User: Which surface of the target does this binder cover? The target is methylated-DNA--[protein]-cysteine S-methyltransferase from Peptoniphilus, and the design is a 91-residue minibinder.

Target: MNKEVFETSISWLNIYFNGENPHFLPKYSLGEISDFRQLVYGDLLKLSFGEVAFYSYIGEKIAVKKNINSMSSRAVGTAIGKNPISIIIPCHRIIRKDLNIGNYDGGFENKKNLLELEGNTIKDFKIVK

Starting binder: RFEAFDAIARRYEPRPRFARNLERLKARIAAALRESTSREDREYRLIYQLISTSAEMYVVERRARGRRVSASEYAELFRELREAVEEARRR

Predicted structure:
């Protein structure tokens, strides 16, 4: 097992779970993934600690990069659900347009806890800030 | 293949959210072993599943205990899970 990646990731998580924004990113490799998934995760990584964004925001960013009119939110949601490294690639920061925090591969309670750790307030399944 | 995982699961049986996350980790490890395309790809997939799922389990444990989990408690759980992943990898 790659010891450096493991130790760096533990350091990152310890800072994160103290409610702080780490100022580094653990080394990672996603292996062989589609170009589309690479774009989705790249845009997720630009979301800051405490920030939330909509699925449509990610779709719009990709549409601009590909010079097309629109990108399917369903395709974005599928790519987000396949996120190979939760928390470090912050798919939990993507929510529905009605402010419902929505589904999460790790379970709804885990998503709520991560968003609250980052300073968000959730009431009745929705972000209220 | 998953004897170490099953031993951990028995110890944490009264905690259904922990048990659910552990079953997720087992399933993700099995998929990583099945789907990886190289030895290096397999190593990264296993490390990331271990890290991601263990971090989610840490959040569940913190909420259940009403307190922060100490660095040493987290490291001990993580070590046990790492050893269980290594057992599964070798088989």
């Amino acid at each position: 097992m790659n010891k450096e990646v493991f130790e760096t990731s533990i350091s990152w998580l310890n800072i994160y779970f103290n409610g702080e924004n780490p100022h580094f990113l653990p080394k990672y490799s996603l292996g062989e993934i589609s170009d589309f998934r690479q774009l989705v995760y790249g845009d997720l990584l630009k979301l800051s600690f405490g920030e939330v964004a909509f699925y449509s925001y990610i779709g719009e960013k990709i549409a601009v990069k590909k010079n097309i009119n629109s990108m399917s939110s369903r395709a974005v949601g599928t790519a987000i659900g396949k996120n190979p490294i939760s928390i470090i690639i912050p798919c939990h920061r993507i929510i529905r347009k009605d402010l419902n925090i929505g589904n999460y591969d790790g379970g709804f309670e885990n998503k709520k806890n991560l968003l609250e750790l980052e300073g968000n307030t959730i009431k009745d399944f929705k972000i209220v800030k | 293949r998953f004897e170490a995982f099953d031993a951990i699961a028995r110890r944490y049986e009264p905690r259904p959210r922990f048990a659910r996350n552990l079953e997720r980790l087992k399933a993700r490890i099995a998929a990583a072993l099945r789907e990886s395309t190289s030895r290096e790809d397999r190593e990264y997939r296993l490390i990331y599943q271990l890290i991601s799922t263990s971090a989610e389990m840490y959040v569940v444990e913190r909420r259940a205990r009403g307190r922060r989990v100490s660095a040493s408690e987290y490291a001990e759980l993580f070590r046990e899970l790492r050893e269980a992943v290594e057992e599964a990898r070798r088989r």

Reply: It covers the target's mostly helical stretch from Met1 to Phe17, the loops around Ser29, Ser86 and Tyr104, and the helix carrying Asn110 and Asn113. The binder's third and fourth helices make most of the contacts. However plausible, all structures and binding effects here are computed, not measured. Each variant is built on the best design so far, the incumbent, and compared with it.

User: In binder helix 3, Glu43 hydrogen-bonds to the backbone of target Met1, and Ile51 rests on target Ser9. Is E43R with I51L predicted to be beneficial, detrimental or neutral?

Reply: Detrimental, so the start remains the incumbent. The variant has no reliable placement on the target, so contacts cannot explain why.

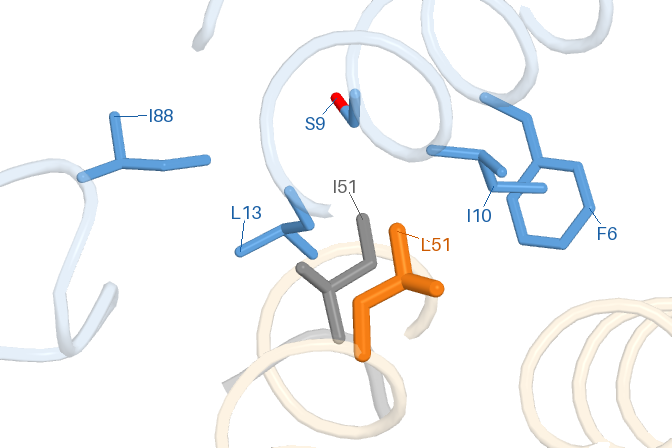
I51L near target Phe6, Ser9 and Leu13, with the old side chain gray, the new one orange and target residues blue. Each close-up shows one of several predicted models, with close polar atoms joined by dashes; the text goes by what most predictions agree on, which may be fewer bonds.

User: Binder Arg24, Leu50 and Tyr74 only graze the target, near its Asp105, Phe6 and Leu13 respectively. True or false: R24Q, L50V and Y74A together weaken predicted binding.

Reply: True, it becomes weaker. No dependable bound arrangement emerges, and no single mutation can be blamed.

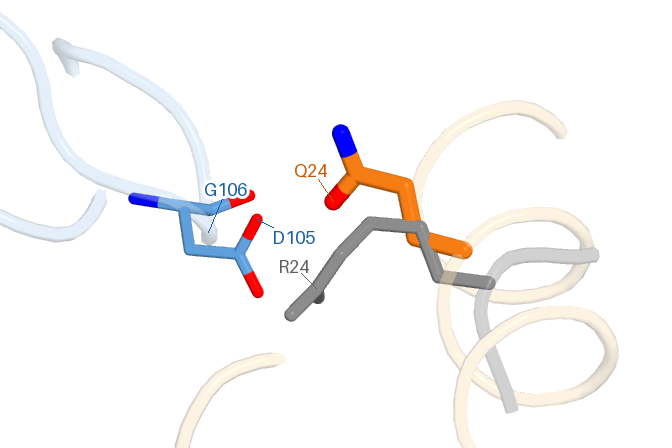
R24Q beside target Asp105 and Gly106.

User: Binder Asn21 brushes target Gly106 and Asn110. Binder Arg63 bonds to target Asn113 and Glu116, but sits near the like-charged Lys112. Is N21K with R63M an upgrade?

Reply: No, a predicted downgrade. Methionine cannot keep arginine's salt bridge, which may matter, but the modelled complex is too uncertain to tell.

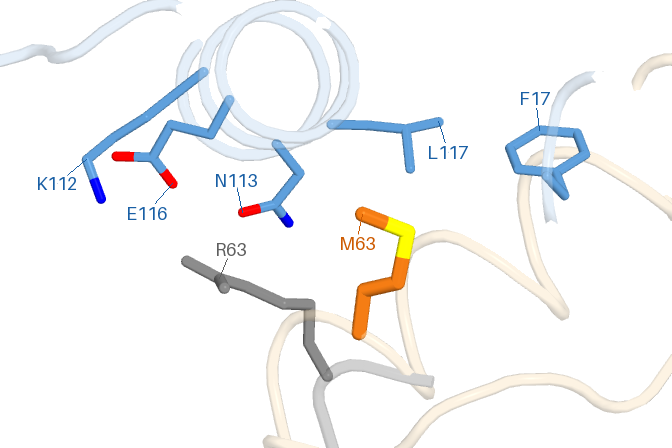
R63M near target Lys112, Asn113 and Glu116.

User: Binder Ile47 lies against target Met1 and Asn2, Ile51 meets target Ser9, and Glu56 hydrogen-bonds to target Tyr104. How would I47K, I51L and E56N change the interaction?

Reply: They would be expected to weaken it. The binder's position is again unresolved, leaving the cause open.

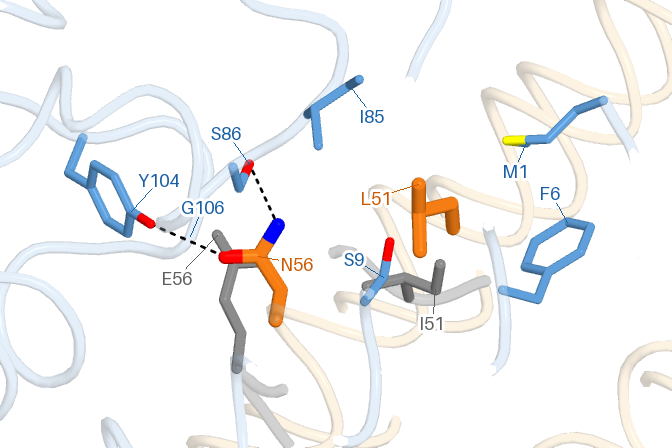
E56N and I51L, with target Phe6, Ser9, Ser86 and Tyr104.

User: Binder Tyr48 contacts target Tyr28, Ser29 and Ile85, Val59 meets target Phe17 and Asn113, and Tyr74 skims target Ile10, Leu13 and Asn14. Choose a label for Y48G, V59L and Y74F: beneficial, detrimental or neutral.

Reply: Beneficial in the prediction, making this the incumbent. Gly48 gives up nearly all contact, but Leu59 reaches target Phe17, Asn110 and Leu114, and Phe74 settles on target Leu13. Better nonpolar packing may be responsible, though the mutations' contributions cannot be separated.

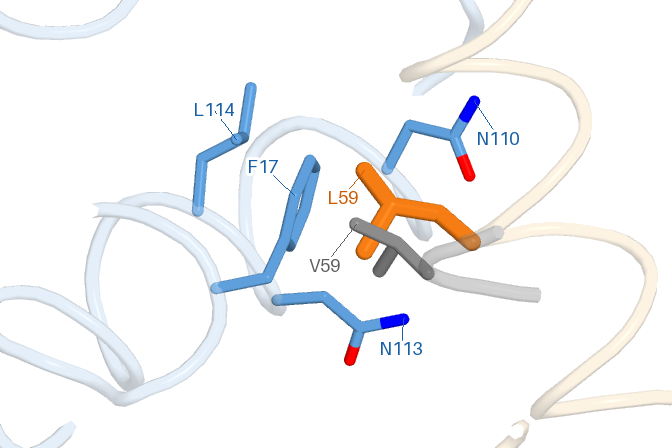
V59L among target Phe17, Asn110, Asn113 and Leu114.

User: Binder Ser52, midway along helix 3, sits against target Ile85 and Ser86. True or false: S52I makes a weaker binder.

Reply: True, as modelled. Isoleucine keeps those neighbours, but binder Glu56 loses its hydrogen bond to target Tyr104. The added bulk may nudge the helix out of position.

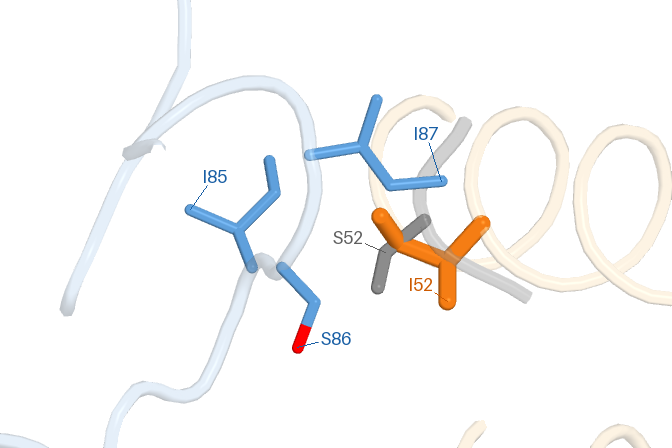
S52I against target Ile85, Ser86 and Ile87.

User: Is S52M, replacing the same serine beside target Ile85 and Ser86, an upgrade?

Reply: No, a computed downgrade. Methionine touches the same residues, while binder Glu86 loses its bond to the backbone of target Met1. With branched and flexible replacements both faring worse, this spot seems to prefer something small and polar.

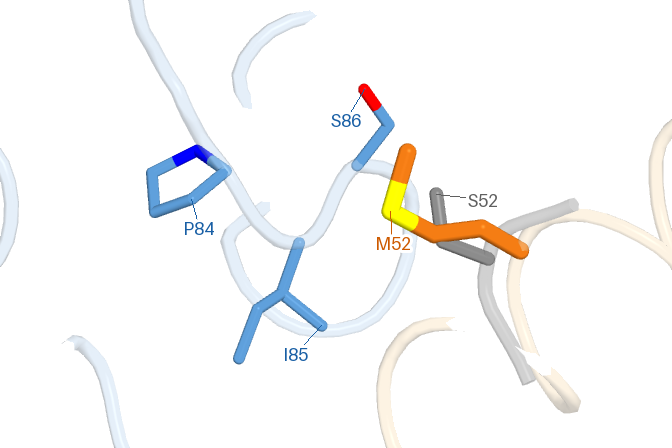
S52M beside target Pro84, Ile85 and Ser86.

User: Binder Tyr44, early in helix 3, covers target Val5, Lys27, Tyr28 and Ser29. How would Y44V change the interaction?

Reply: Predicted binding would hardly change, so the incumbent stays. Valine loses target Val5 but keeps the loop contacts, suggesting that the aromatic ring is dispensable.

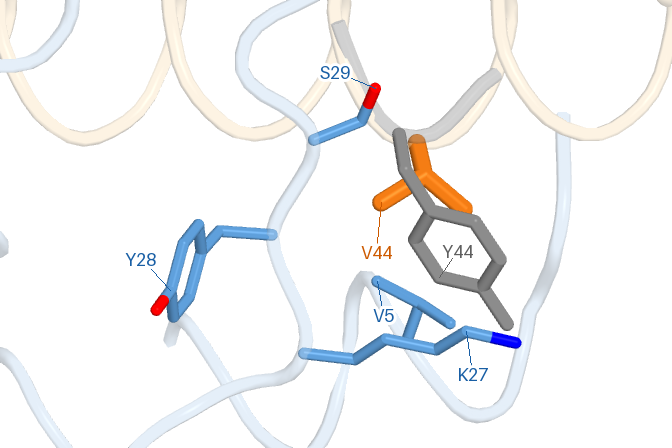
Y44V with target Val5, Lys27, Tyr28 and Ser29.

User: Binder Ala71, in helix 4, has no consistent contact with the target. Is A71V beneficial, detrimental or neutral?

Reply: Beneficial, by prediction, and it is carried forward. Val71 reaches target Asn14, probably extending the interface with its extra methyl groups. Elsewhere, binder Ser52 gains a hydrogen bond to target Ser86 and Ile51 meets target Phe6, although Phe74 leaves target Leu13.

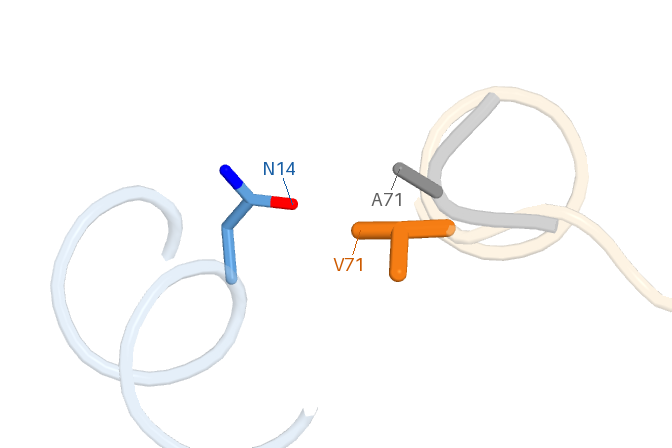
A71V next to target Asn14.

User: Binder Leu50 leans on target Phe6, while Arg63 lies along target Glu109 and hydrogen-bonds to target Asn110 and Asn113. True or false: L50F with R63A weakens binding.

Reply: True, predicted binding becomes far weaker. Phe50 still meets target Phe6, but Ala63 loses touch, and binder Ser52 and Glu56 lose bonds to target Ser86 and Asn110 respectively. Disruption of this polar network is a plausible cause, though the larger Phe50 may contribute.

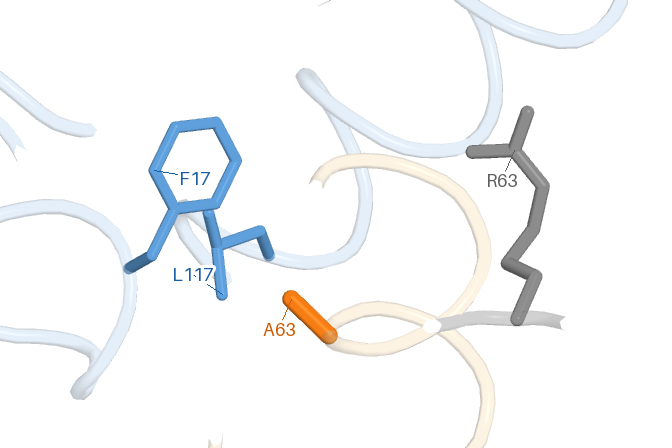
R63A near target Phe17 and Leu117, with the old binder overlaid on the new pose.

User: Binder Glu56 hydrogen-bonds to target Ser86, Tyr104 and Asn110, and Arg63 to target Asn110 and Asn113. Is E56K with R63A an upgrade?

Reply: No, a modelled downgrade. Lys56 forms a salt bridge with target Asp105, but binder Arg28 loses its own bridge there, and Ala63 scarcely reaches target Asn113. Swapping partners for the aspartate apparently cannot repay the lost hydrogen bonds.

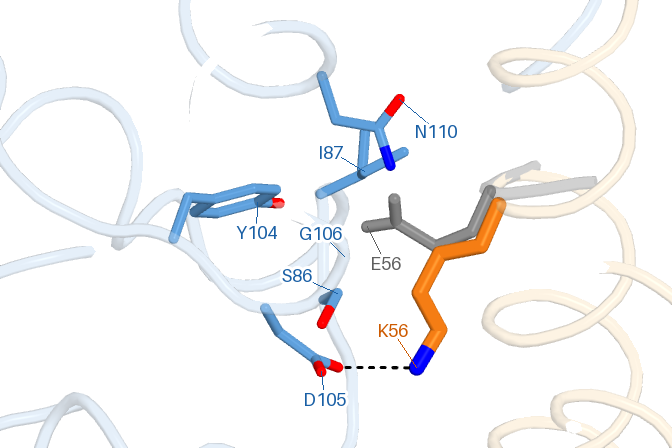
E56K among target Ser86, Tyr104, Asp105 and Asn110.

User: Binder Tyr44 still covers target Val5 and Lys27 through Ser29, and Phe78 in helix 4 presses on target Ile10 and Leu13. How would Y44L with F78M change the interaction?

Reply: They would strengthen it, according to the prediction, and this variant becomes the incumbent. Both new side chains keep the old partners, and binder Arg62 gains a hydrogen bond to the backbone of target Phe17. Nonaromatic side chains may fit these patches more comfortably, but neither mutation can claim the credit alone.

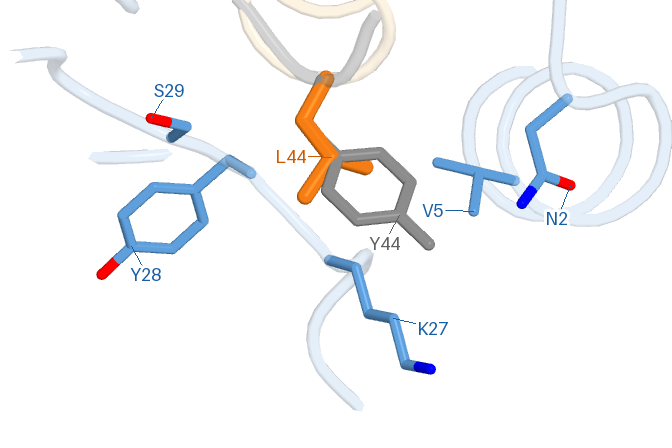
Y44L against target Val5, Lys27, Tyr28 and Ser29.

User: Binder Phe2 and Glu73 make no lasting target contact, while Arg82 lies across target Met1 and Phe6. Which label fits F2W, E73A and R82G: beneficial, detrimental or neutral?

Reply: Detrimental, as computed. Trp2 and Ala73 remain unengaged, and Gly82 only brushes target Met1. Removing arginine's long side chain probably costs packing, and glycine may also loosen helix 4, though its effect is not isolated.

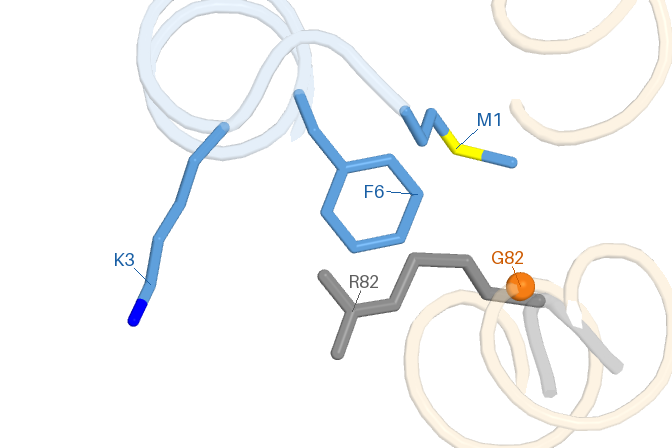
R82G near target Met1, Lys3 and Phe6.

User: In binder helix 4, Ala75 has no regular partner and Arg89 just grazes target Met1. True or false: A75E with R89L weakens binding.

Reply: True, and the predicted loss is large. Glu75 hydrogen-bonds to target Asn14 and lies against target Ile10, while Leu89 disengages. Binder Ile47 and Ile51 lose contact with target Met1 and Phe6 respectively. A charge beside nonpolar Ile10 may cost more than the new bond returns.

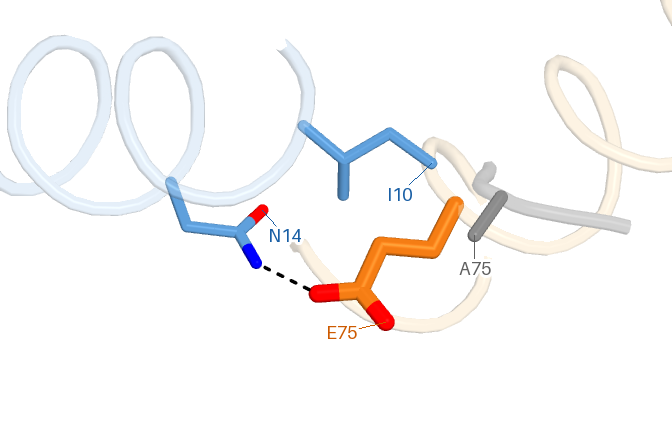
A75E beside target Ile10 and Asn14.

User: Binder Leu59 nestles among target Phe17, Asn110 and Leu114, and Arg79 touches target Phe6. Is L59W with R79F an upgrade?

Reply: No, it is expected to be a downgrade. Trp59 lies toward target Leu13, Asn14 and Phe17, Phe79 makes only glancing contact, and binder Glu56 loses its bonds to target Asn110. Tryptophan may be too large for the space leucine fills.

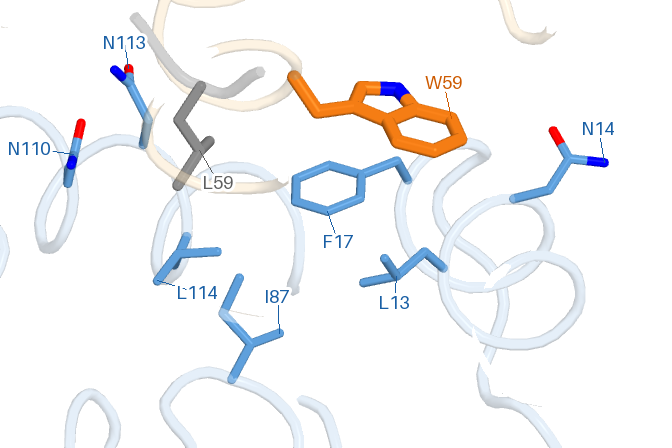
L59W among target Leu13, Asn14, Phe17, Asn110 and Leu114.

User: With binder Leu59 in that same niche and Met78 on target Ile10 and Leu13, how would the reversions L59V and M78F change the interaction?

Reply: They would greatly weaken it in the prediction. Val59 touches target Phe17 and Asn113 but misses Asn110 and Leu114, and Phe78 keeps only target Ile10. Valine seems too short, which fits the earlier gain with leucine, although both positions change together here.

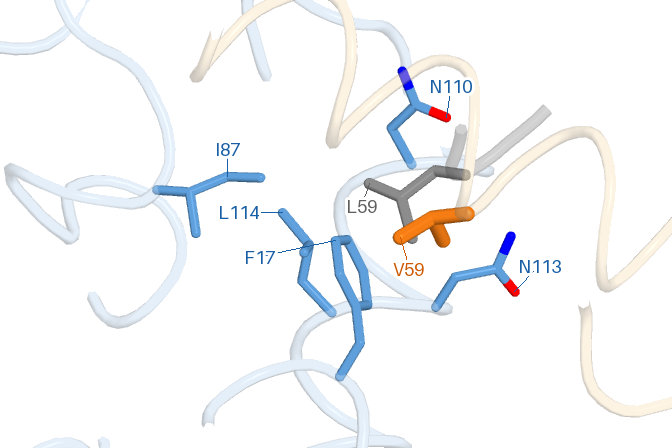
L59V with target Phe17, Asn110, Asn113 and Leu114.

User: Binder Arg17, in helix 2, has no persistent contact with the target. Is R17Q beneficial, detrimental or neutral?

Reply: Neutral, as modelled, and it is not kept. Glutamine finds no partner either, which probably explains the indifference.

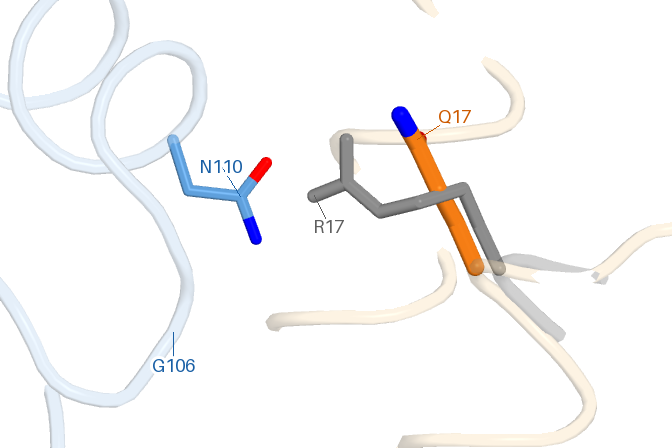
R17Q with target Gly106 and Asn110.

User: Binder Glu56 bonds to target Ser86, Tyr104 and Asn110, Arg62 bonds to the backbone of target Phe17, and Arg79 rests on target Phe6. True or false: E56L, R62A and R79E make a weaker binder.

Reply: True, predicted binding drops. Leu56 touches target Ile87 and Asn110, but its side chain cannot hydrogen-bond, and Ala62 and Glu79 lose their partners. Binder Arg63 also loses its bond to target Asn110. Nonpolar contact seems a poor substitute for this network, though the blame may be shared.

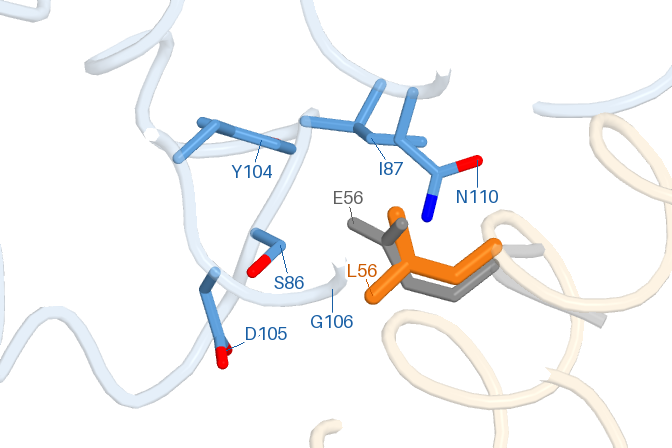
E56L among target Ser86, Ile87, Tyr104 and Asn110.

User: Which design comes out best overall?

Reply: The incumbent carrying Y44L, Y48G, V59L, A71V, Y74F and F78M. Its predicted binding is far better than the start's, and its interface is modelled with confidence.

Final binder: RFEAFDAIARRYEPRPRFARNLERLKARIAAALRESTSREDRELRLIGQLISTSAEMYLVERRARGRRVSVSEFAELMRELREAVEEARRR

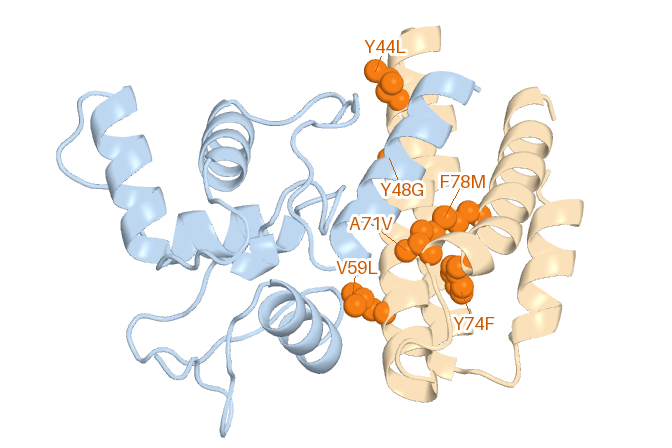
The final complex, with the target pale blue, the binder pale orange and side chains that differ from the start as orange spheres.

User: What does this target want from a binder?

Reply: The predictions favor moderately sized nonpolar side chains along binder helices 3 and 4. These include Leu59 between target Phe17 and Leu114, Met78 on target Ile10 and Leu13, Leu44 by the target's Tyr28 loop, and Ile47 and Ile51 around target Phe6. Val71, against target Asn14, is the only gain traced to a single mutation.

They also favor keeping the binder's polar contacts: a small Ser52 at target Ser86, Glu56 bonded to target Ser86, Tyr104 and Asn110, Arg63 at target Asn110, and Arg24 and Arg28 paired with target Asp105. The long side chains of binder Arg79 and Arg82 cover target Phe6.

They argue against bulky nonpolar residues at binder position 52. With less certainty, because these mutations come in combinations, they also disfavor valine or tryptophan at 59, a negative charge at 75, glycine at 82, and replacing Glu56 or Arg63.